The target was a type VI secretion protein from Chromobacterium.

Target sequence: MKHRFPALRAGLVWLGLILPLSGCGLWQSAKNVTASAAQKIFLSRIERLNLDLVASEELNADAGQRPLAVVVRVYQLKDKAAFLAAPYPALLEQDQSVLSNDLLASRQALVRPGATVSLREPYHQDAAHIGVIALFRQAGAERQWRLLLDKKELDNDKPLQLELRGYALARRQAEG

Starting minibinder sequence: SENEEILKEFPKKAREKIDDLTDKDELHMQAYVAGLKFYSDNDITEEQFLMLFKAAYALAKKEYLKKQQ

Modelled complex:
């Protein structure tokens, strides 16, 4: 015995306490990973980003009423905030830097009046949202040039149909 | 809504950081629209459109910088 300060035993006890806590931390981390994996399996049944871009003949018309093609960009996003907050010119000019760490994947298509463009991309499993923009020649805060899709709206076999008409991008309705 | 408040706040913060973008944004849009008109008038590929858009923007930017005089 000697000094009641059990330095060696206290060290071993503290080391033992640290080891179980580290093991608990690893175990808790493993449990968190398992729970996250289960949630991802439940939500990640989507393995493909399946979109159809369906353009009307009256698309993106110029001042002379001549229809023009439109650039459509599709973003796979970890978070929606930067996408929703960005002004139109920022996405047109600098989407990579504006979306930054939220951007997991991007795809661009040029859609002609009256055409249908099918986008079939691998779905990024960390994506919580899909951001879609149609870069119409006339766009403002109240124009429907931007659309946010939830993962739950997607299907591996049935493409989600988006309509491009005039200066508006929208989900296509069955009888719209 | 809460999203509308965020959107209002973001453009103001962006403007404060990049105050002179208004005229550049208009010229960039004009270059884009010129590219779309050419693409609609001609049977060109998407790659050719992108090259045209970049070229039209470069010319619009040159004109913008000249106006800065």
């Amino acid at each position: 015995m000697k000094h009641r300060f059990p330095a060696l035993r206290a060290g071993l006890v503290w080391l033992g306490l640290i080891l179980p806590l580290s093991g608990c931390g690893l175990w808790q981390s493993a449990k968190n990973v398992t729970a996250s994996a289960a949630q991802k399996i439940f939500l990640s049944r989507i393995e493909r980003l399946n979109l159809d871009l369906v353009a009307s003949e009256e698309l993106n018309a110029d001042a002379g009423q001549r229809p023009l093609a439109v650039v459509v960009r599709v973003y796979q996003l970890k978070d929606k905030a930067a996408f929703l907050a960005a002004p139109y010119p920022a996405l047109l000019e600098q989407d990579q830097s504006v979306l930054s760490n939220d951007l997991l994947a991007s795809r661009q298509a040029l859609v002609r009046p009256g055409a249908t463009v099918s986008l079939r991309e691998p779905y990024h499993q960390d994506a919580a949202h899909i951001g879609v923009i149609a870069l119409f020649r006339q766009a403002g805060a109240e124009r429907q040039w931007r659309l946010l899709l939830d993962k739950k709206e997607l299907d591996n076999d049935k493409p989600l149909q988006l309509e491009l008409r005039g200066y508006a991008l929208a989900r296509r309705q069955a009888e719209g | 809504s809460e999203n509308e408040e965020i959107l209002k706040e973001f453009p103001k913060k962006a403007r404060e950081k990049i105050d002179d973008l208004t005229d550049k944004d208009e010229l960039h849009m004009q270059a884009y629209v010129a590219g779309l008109k050419f693409y609609s008038d001609n049977d060109i590929t998407e790659e050719q459109f992108l090259m045209l858009f970049k070229a039209a923007y470069a010319l619009a930017k040159k004109e913008y910088l000249k106006k800065q005089q």

Every structure and outcome below reflects a computational prediction of the interface, and none was measured in a laboratory.

## Aspartate at position 46

Changing the binder's glutamate 46 to aspartate yielded predicted binding about equal to that of the starting design. The shorter acid still touched target Leu110 and added a salt bridge to target Arg112. The binder shifted, however, gaining contacts with target Asp62 and Gln108 while losing others with Pro89 and Glu93. These changes may have cancelled out, and the starting design remained the current lead.

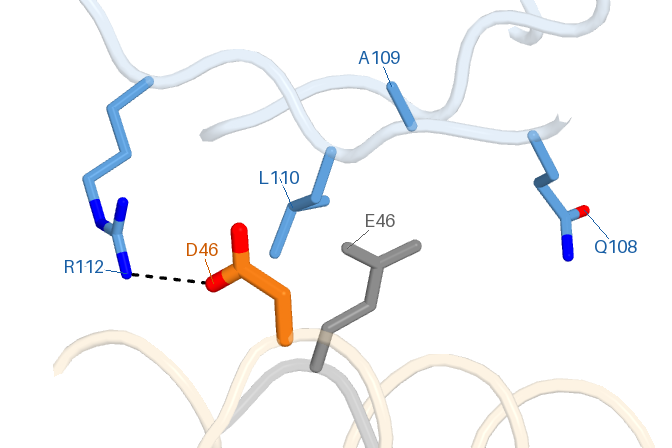
Glutamate 46 to aspartate, with the old side chain in gray, the new one in orange and target Gln108, Ala109, Leu110 and Arg112 in blue. In every panel, a dashed line is a polar contact in that particular model; a bond that most other predictions lack is treated as absent in the text.

## Isoleucine at position 36

In the leucine 36 to isoleucine mutant, the binder's predicted hold on the target was weaker. Leu36, in the binder's second helix, had rested against target Ala69, whereas the mutant could not be placed reliably. Isoleucine is equally large but branches nearer the backbone, so shape may have mattered here.

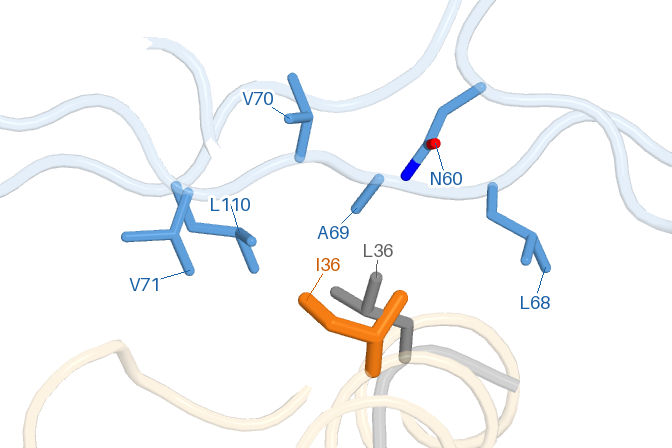
Leucine 36 to isoleucine, with target residues including Leu68, Ala69 and Val71.

## Phenylalanine at position 40

Replacing serine 40 with phenylalanine pushed predicted binding essentially nowhere. Binder Ser40 had only grazed the target loop from Pro67 to Ala69. The new ring met target Tyr88, Leu92 and Ala139, with the binder docked differently. That arrangement offered no clear advantage, and the replacement was not kept.

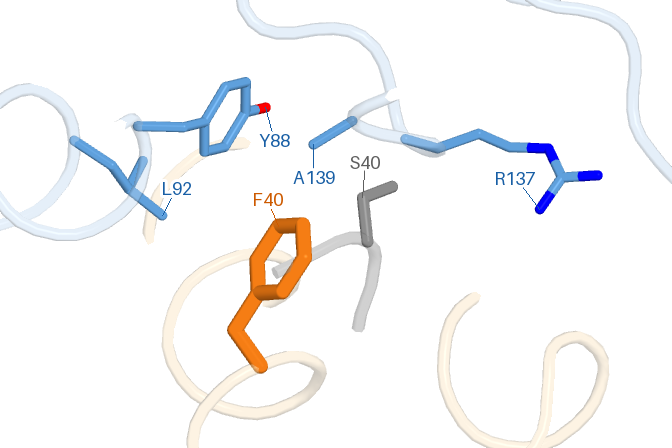
Serine 40 to phenylalanine near target Tyr88, Leu92 and Ala139, with the old binder overlaid on the new pose.

## Glutamine at position 33

Following the change of valine 33 to glutamine, the modelled complex showed impaired binding. Binder Val33 had leaned on target Arg137, and the mutant's position was uncertain. Arginine has a hydrocarbon stem beneath its charged tip, which may suit a compact nonpolar neighbour better than a flexible amide.

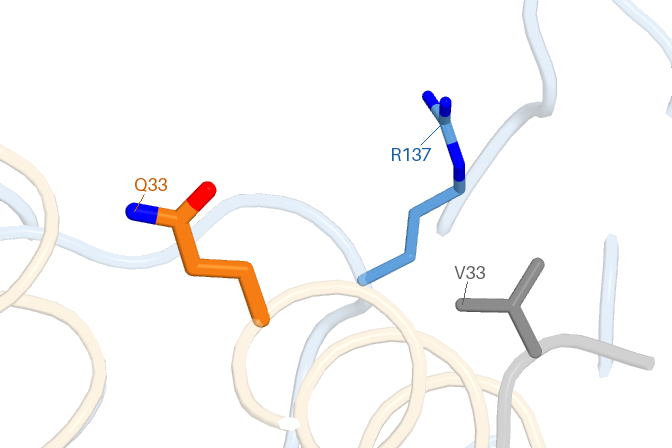
Valine 33 to glutamine beside target Arg137, with the mutant overlaid on the earlier pose.

## Glutamine at position 29

For the methionine 29 to glutamine mutant, the computed strength of binding shrank. Binder Met29 had nestled against target Tyr88 and Leu92, but no dependable arrangement emerged with glutamine. The two side chains have similar reach, which suggests that the polar end was unwelcome on this hydrophobic patch.

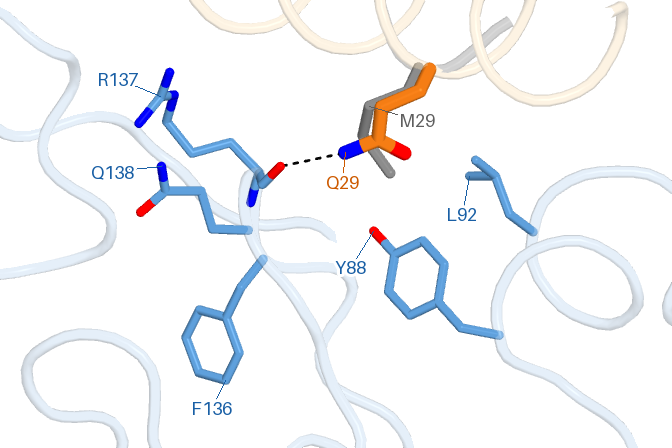
Methionine 29 to glutamine, with target residues including Tyr88, Leu92 and Arg137.

## Tryptophan at position 32

Changing tyrosine 32 to tryptophan yielded a binder predicted to be looser. Binder Tyr32 had both packed against target Val71 and Leu135 and hydrogen-bonded to their backbone. The mutant had no well-defined placement, perhaps because the bulkier ring, which lacks a hydroxyl, could not reproduce that fit.

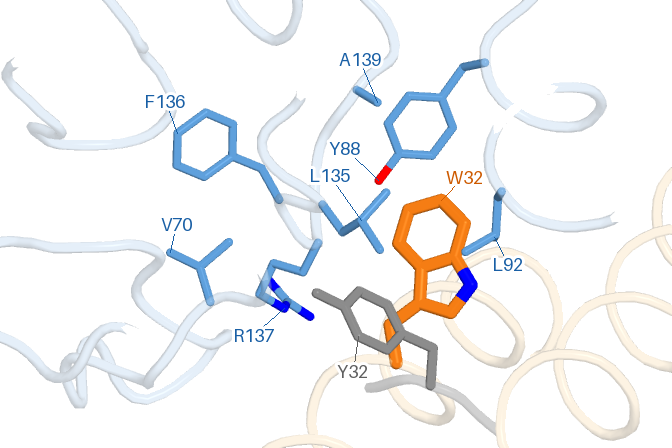
Tyrosine 32 to tryptophan, with target residues including Tyr88, Leu92 and Leu135.

## Aspartate at position 33

In the valine 33 to aspartate mutant, the binder's modelled grip was weaker. An acid might seem a natural partner for target Arg137, but valine's contact gave way to an uncertain docking. Since glutamine had also fared worse, nonpolar packing probably mattered more here than a possible charge pair.

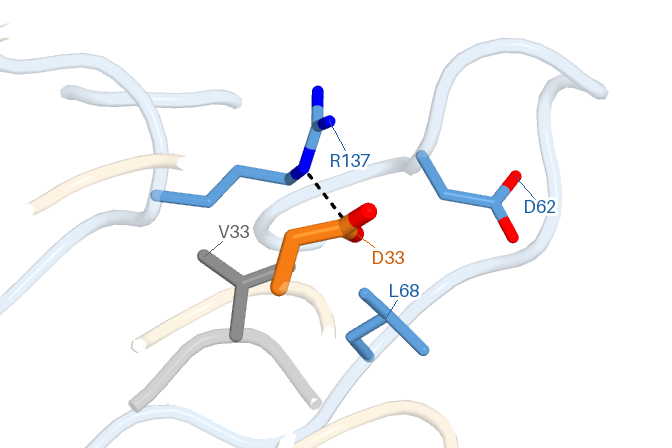
Valine 33 to aspartate, with target Asp62, Leu68 and Arg137.

## Phenylalanine at position 32

Put simply, tyrosine 32 to phenylalanine pushed predicted binding downward. This replacement removed only the hydroxyl that had bonded to the backbone of target Val71 and Leu135, yet the binder could no longer be positioned with confidence. Together with the tryptophan result, this pointed to the hydroxyl as an anchor.

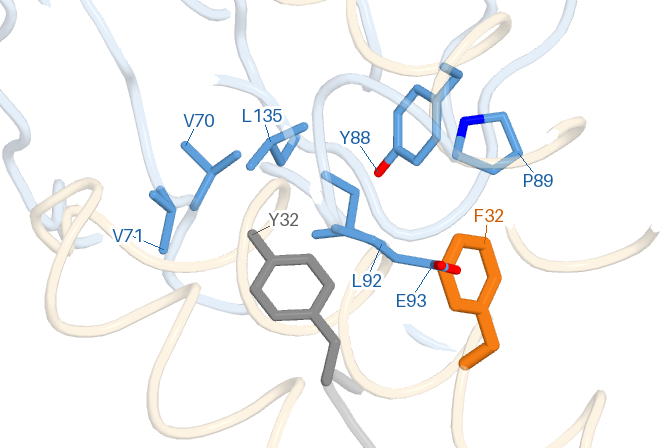
Tyrosine 32 to phenylalanine near target Val71, Leu92 and Leu135, with the mutant overlaid on the earlier pose.

## Phenylalanine at position 50

Following the change of leucine 50 to phenylalanine, the complex showed greatly improved predicted binding. Leu50, in the binder's third helix, had scarcely reached target Gln108. The larger ring lay against Val71, Gln108 and Leu110 on the target's strands, apparently filling space that leucine had left open. This mutant became the current lead.

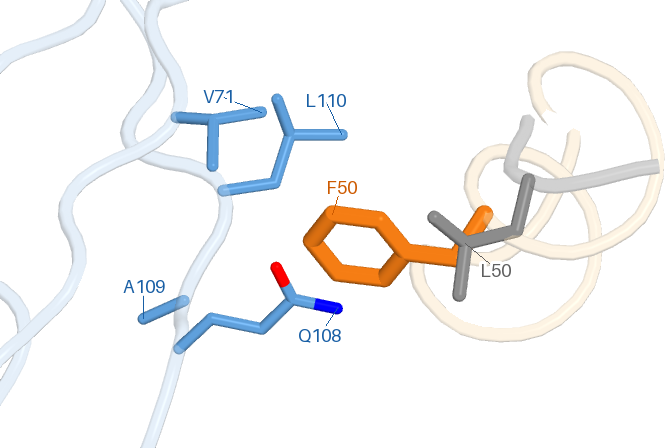
Leucine 50 to phenylalanine, with target Val71, Gln108, Ala109 and Leu110.

## Lysine at position 19

For the aspartate 19 to lysine mutant, the predicted strength of binding persisted at about the level of the current lead. Neither side chain, on the binder's first helix, made lasting contact with the target, which probably explains why reversing the charge mattered so little. Asp19 was retained.

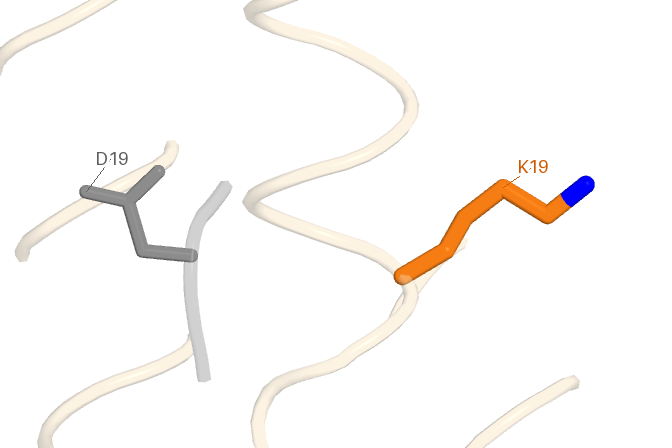
Aspartate 19 to lysine, with the old binder overlaid on the new pose and no target residue close enough to draw.

## Isoleucine at position 49

Phenylalanine 49 to isoleucine, applied to the current lead, yielded a far looser binder in the prediction. Binder Phe49 had covered target Val71 and Leu110, while isoleucine kept no consistent contact. The binder also shifted, and its Leu36 parted from target Leu68. Hydrophobic character seemed insufficient without the ring's reach.

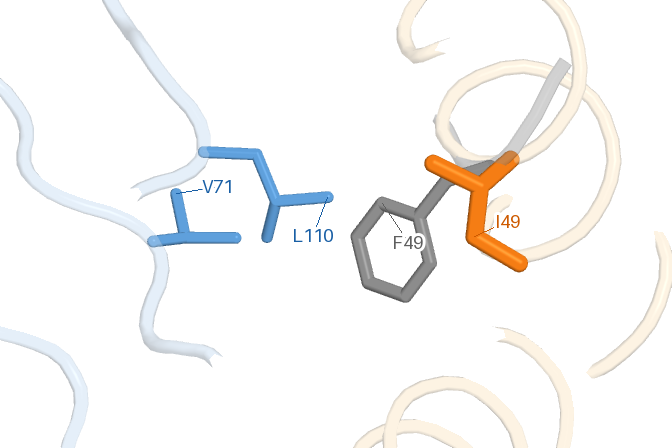
Phenylalanine 49 to isoleucine, with target Val71 and Leu110.

## Glutamine at position 40

In the serine 40 to glutamine mutant, the binder's predicted hold was much weaker. Serine had skimmed target Arg66, Pro67 and Leu68, whereas glutamine brushed Tyr88, Pro89, Leu92 and Glu93 in a shifted complex. Binder Met29, Val33 and Lys37 lost their respective contacts with target Leu92, Arg137 and Leu68. Phenylalanine had also moved the binder, though without a penalty, so larger residues may not fit beside the original loop.

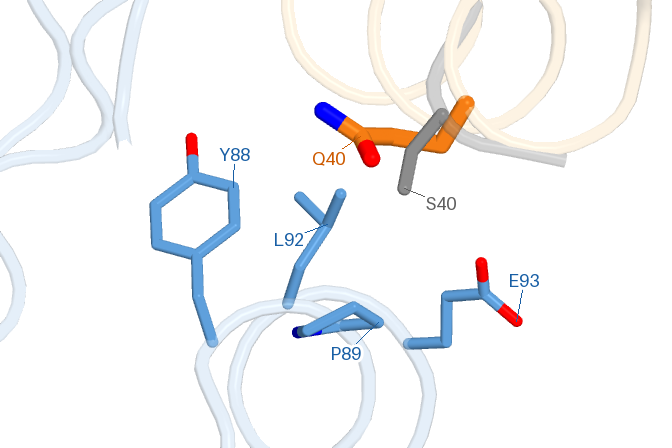
Serine 40 to glutamine near target Tyr88, Pro89, Leu92 and Glu93, with the old binder overlaid on the new pose.

## Methionine at position 57

Changing tyrosine 57 to methionine pushed computed binding sharply upward. Tyr57, in the binder's third helix, had found no regular partner on the target, but the flexible, nonpolar methionine reached Leu92. Binder Tyr32, Phe50 and Phe53 gained contacts with target Leu92, Ala109 and Val71, respectively, while binder Met29, Leu36 and Glu46 lost theirs with target Leu92, Leu68 and Ala109. The benefit may therefore have included wider repacking. This mutant, which also carried Phe50, became the current lead.

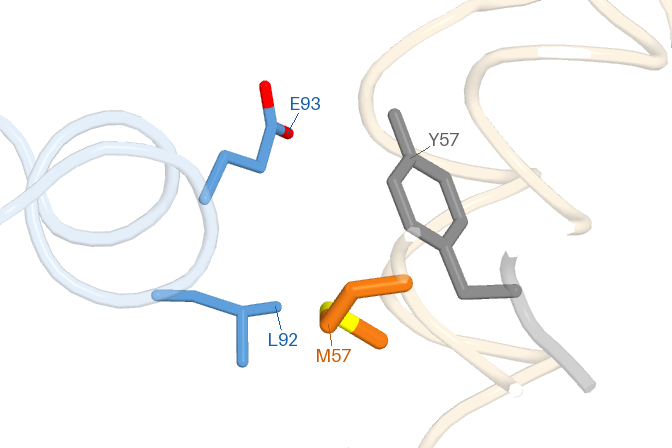
Tyrosine 57 to methionine, with target Leu92 and Glu93.

## Leucine at position 11

Following the change of proline 11 to leucine, the modelled complex showed improved binding. Neither residue engaged the target consistently, so the contacts did not explain the gain. Leucine generally suits helices better than proline and may have steadied the binder's first helix. The replacement joined Phe50 and Met57 in the current lead.

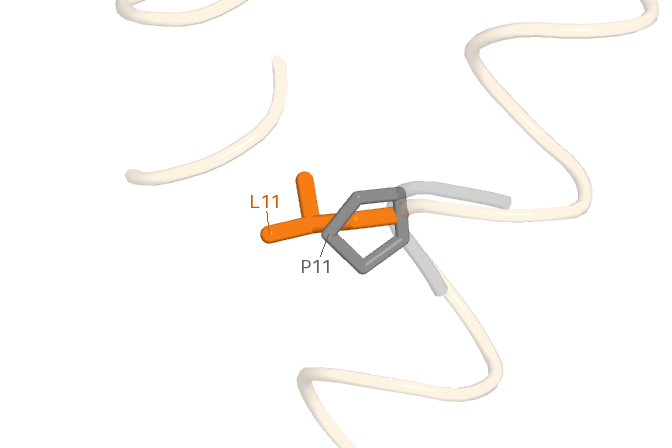
Proline 11 to leucine, with no target residue near enough to show.

## Isoleucine at position 59

For the leucine 59 to isoleucine mutant, the expected strength of binding stayed about the same. Although this position lay in the binder's third helix near Met57, neither side chain held a contact with the target. The current lead kept its leucine.

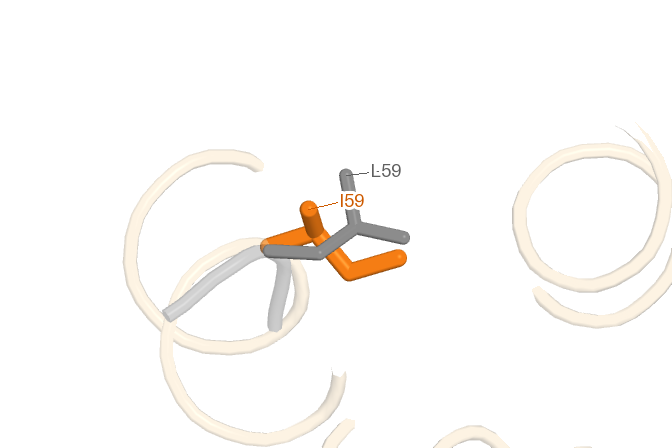
Leucine 59 to isoleucine, with no target residue within drawing range.

## Glutamate at position 39

Changing tyrosine 39 to glutamate yielded a much looser predicted complex. Tyr39, in the binder's second helix, had lain across target Ala69, Leu110 and Arg112. The acid formed a salt bridge with target Arg137 instead, in a different binding arrangement, and this apparently could not make up for the ring's packing.

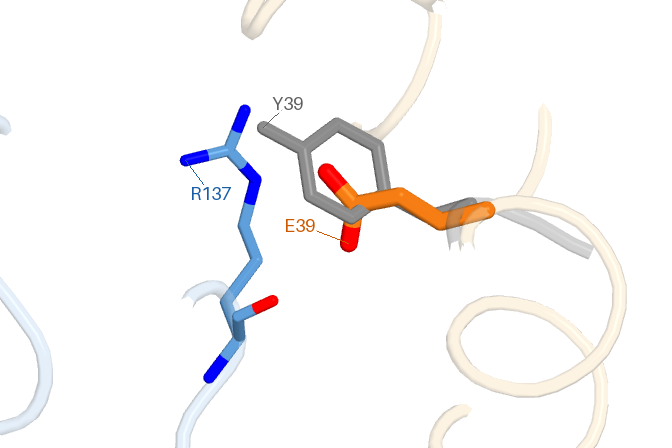
Tyrosine 39 to glutamate beside target Arg137, with the old binder overlaid on the new pose.

## Arginine at position 39

In the tyrosine 39 to arginine mutant, the binder's computed hold was far weaker. The binder again docked differently, exchanging tyrosine's contacts for a hydrogen bond to the backbone of target Arg137. With both charges faring badly, loss of the aromatic surface was the likelier common cause, and Tyr39 stayed.

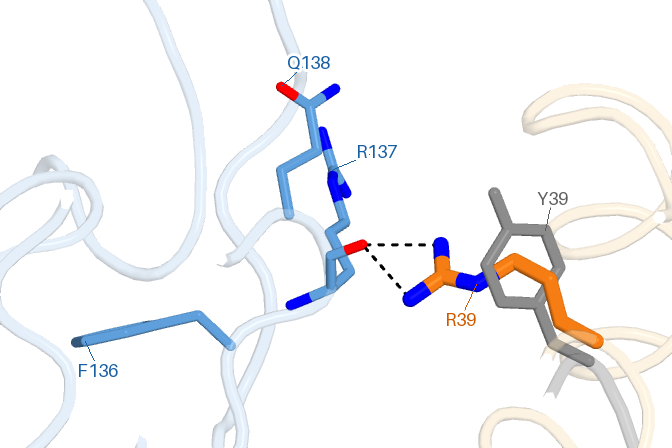
Tyrosine 39 to arginine near target Phe136, Arg137 and Gln138, with the old binder overlaid on the new pose.

## The resulting design

The best design combined proline 11 to leucine, leucine 50 to phenylalanine and tyrosine 57 to methionine. It was predicted to bind far better than the starting design, with a confidently modelled interface.

Final sequence: SENEEILKEFLKKAREKIDDLTDKDELHMQAYVAGLKFYSDNDITEEQFFMLFKAAMALAKKEYLKKQQ

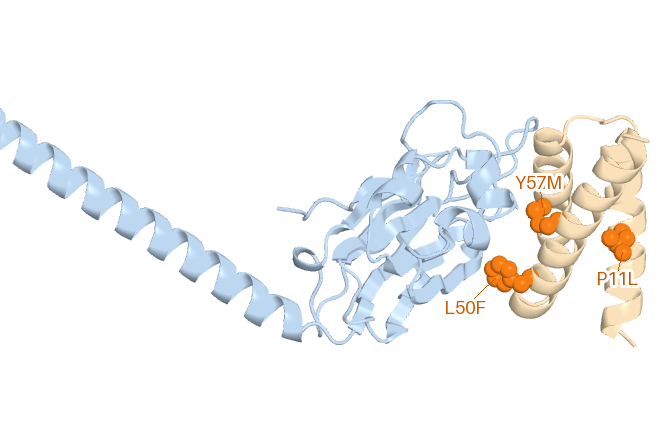
The whole final complex, with the target in pale blue, the binder in pale orange and the side chains that differ from the start as orange spheres.

Overall, the predictions favored broad nonpolar packing from the binder's second and third helices. On the third, aromatic rings at positions 49 and 50 covered target Val71 and Leu110, and methionine at 57 reached target Leu92. Binder Phe53, never varied, lay against target Val71, Arg73 and Leu92.

On the second helix, they favored tyrosine at 32 for hydrogen bonds to the target backbone, and tyrosine at 39 for packing against target Ala69, Leu110 and Arg112. Binder Met29, Val33 and Leu36 supplied nonpolar surface around target Tyr88, Arg137 and Leu68. Salt bridges joined binder Lys24 to target Glu93 and binder Asp41 to target Arg66, though their value was untested. Away from the interface, leucine was preferred to proline at 11, while the replacements tried at 19 and 59 made little difference.

The predictions argued against polar replacements at binder positions 29 and 33, isoleucine at 36 or 49, other rings at 32, charges at 39 and glutamine at 40. They favored keeping both tyrosine anchors and extending hydrophobic contact over the target's strands and Leu92.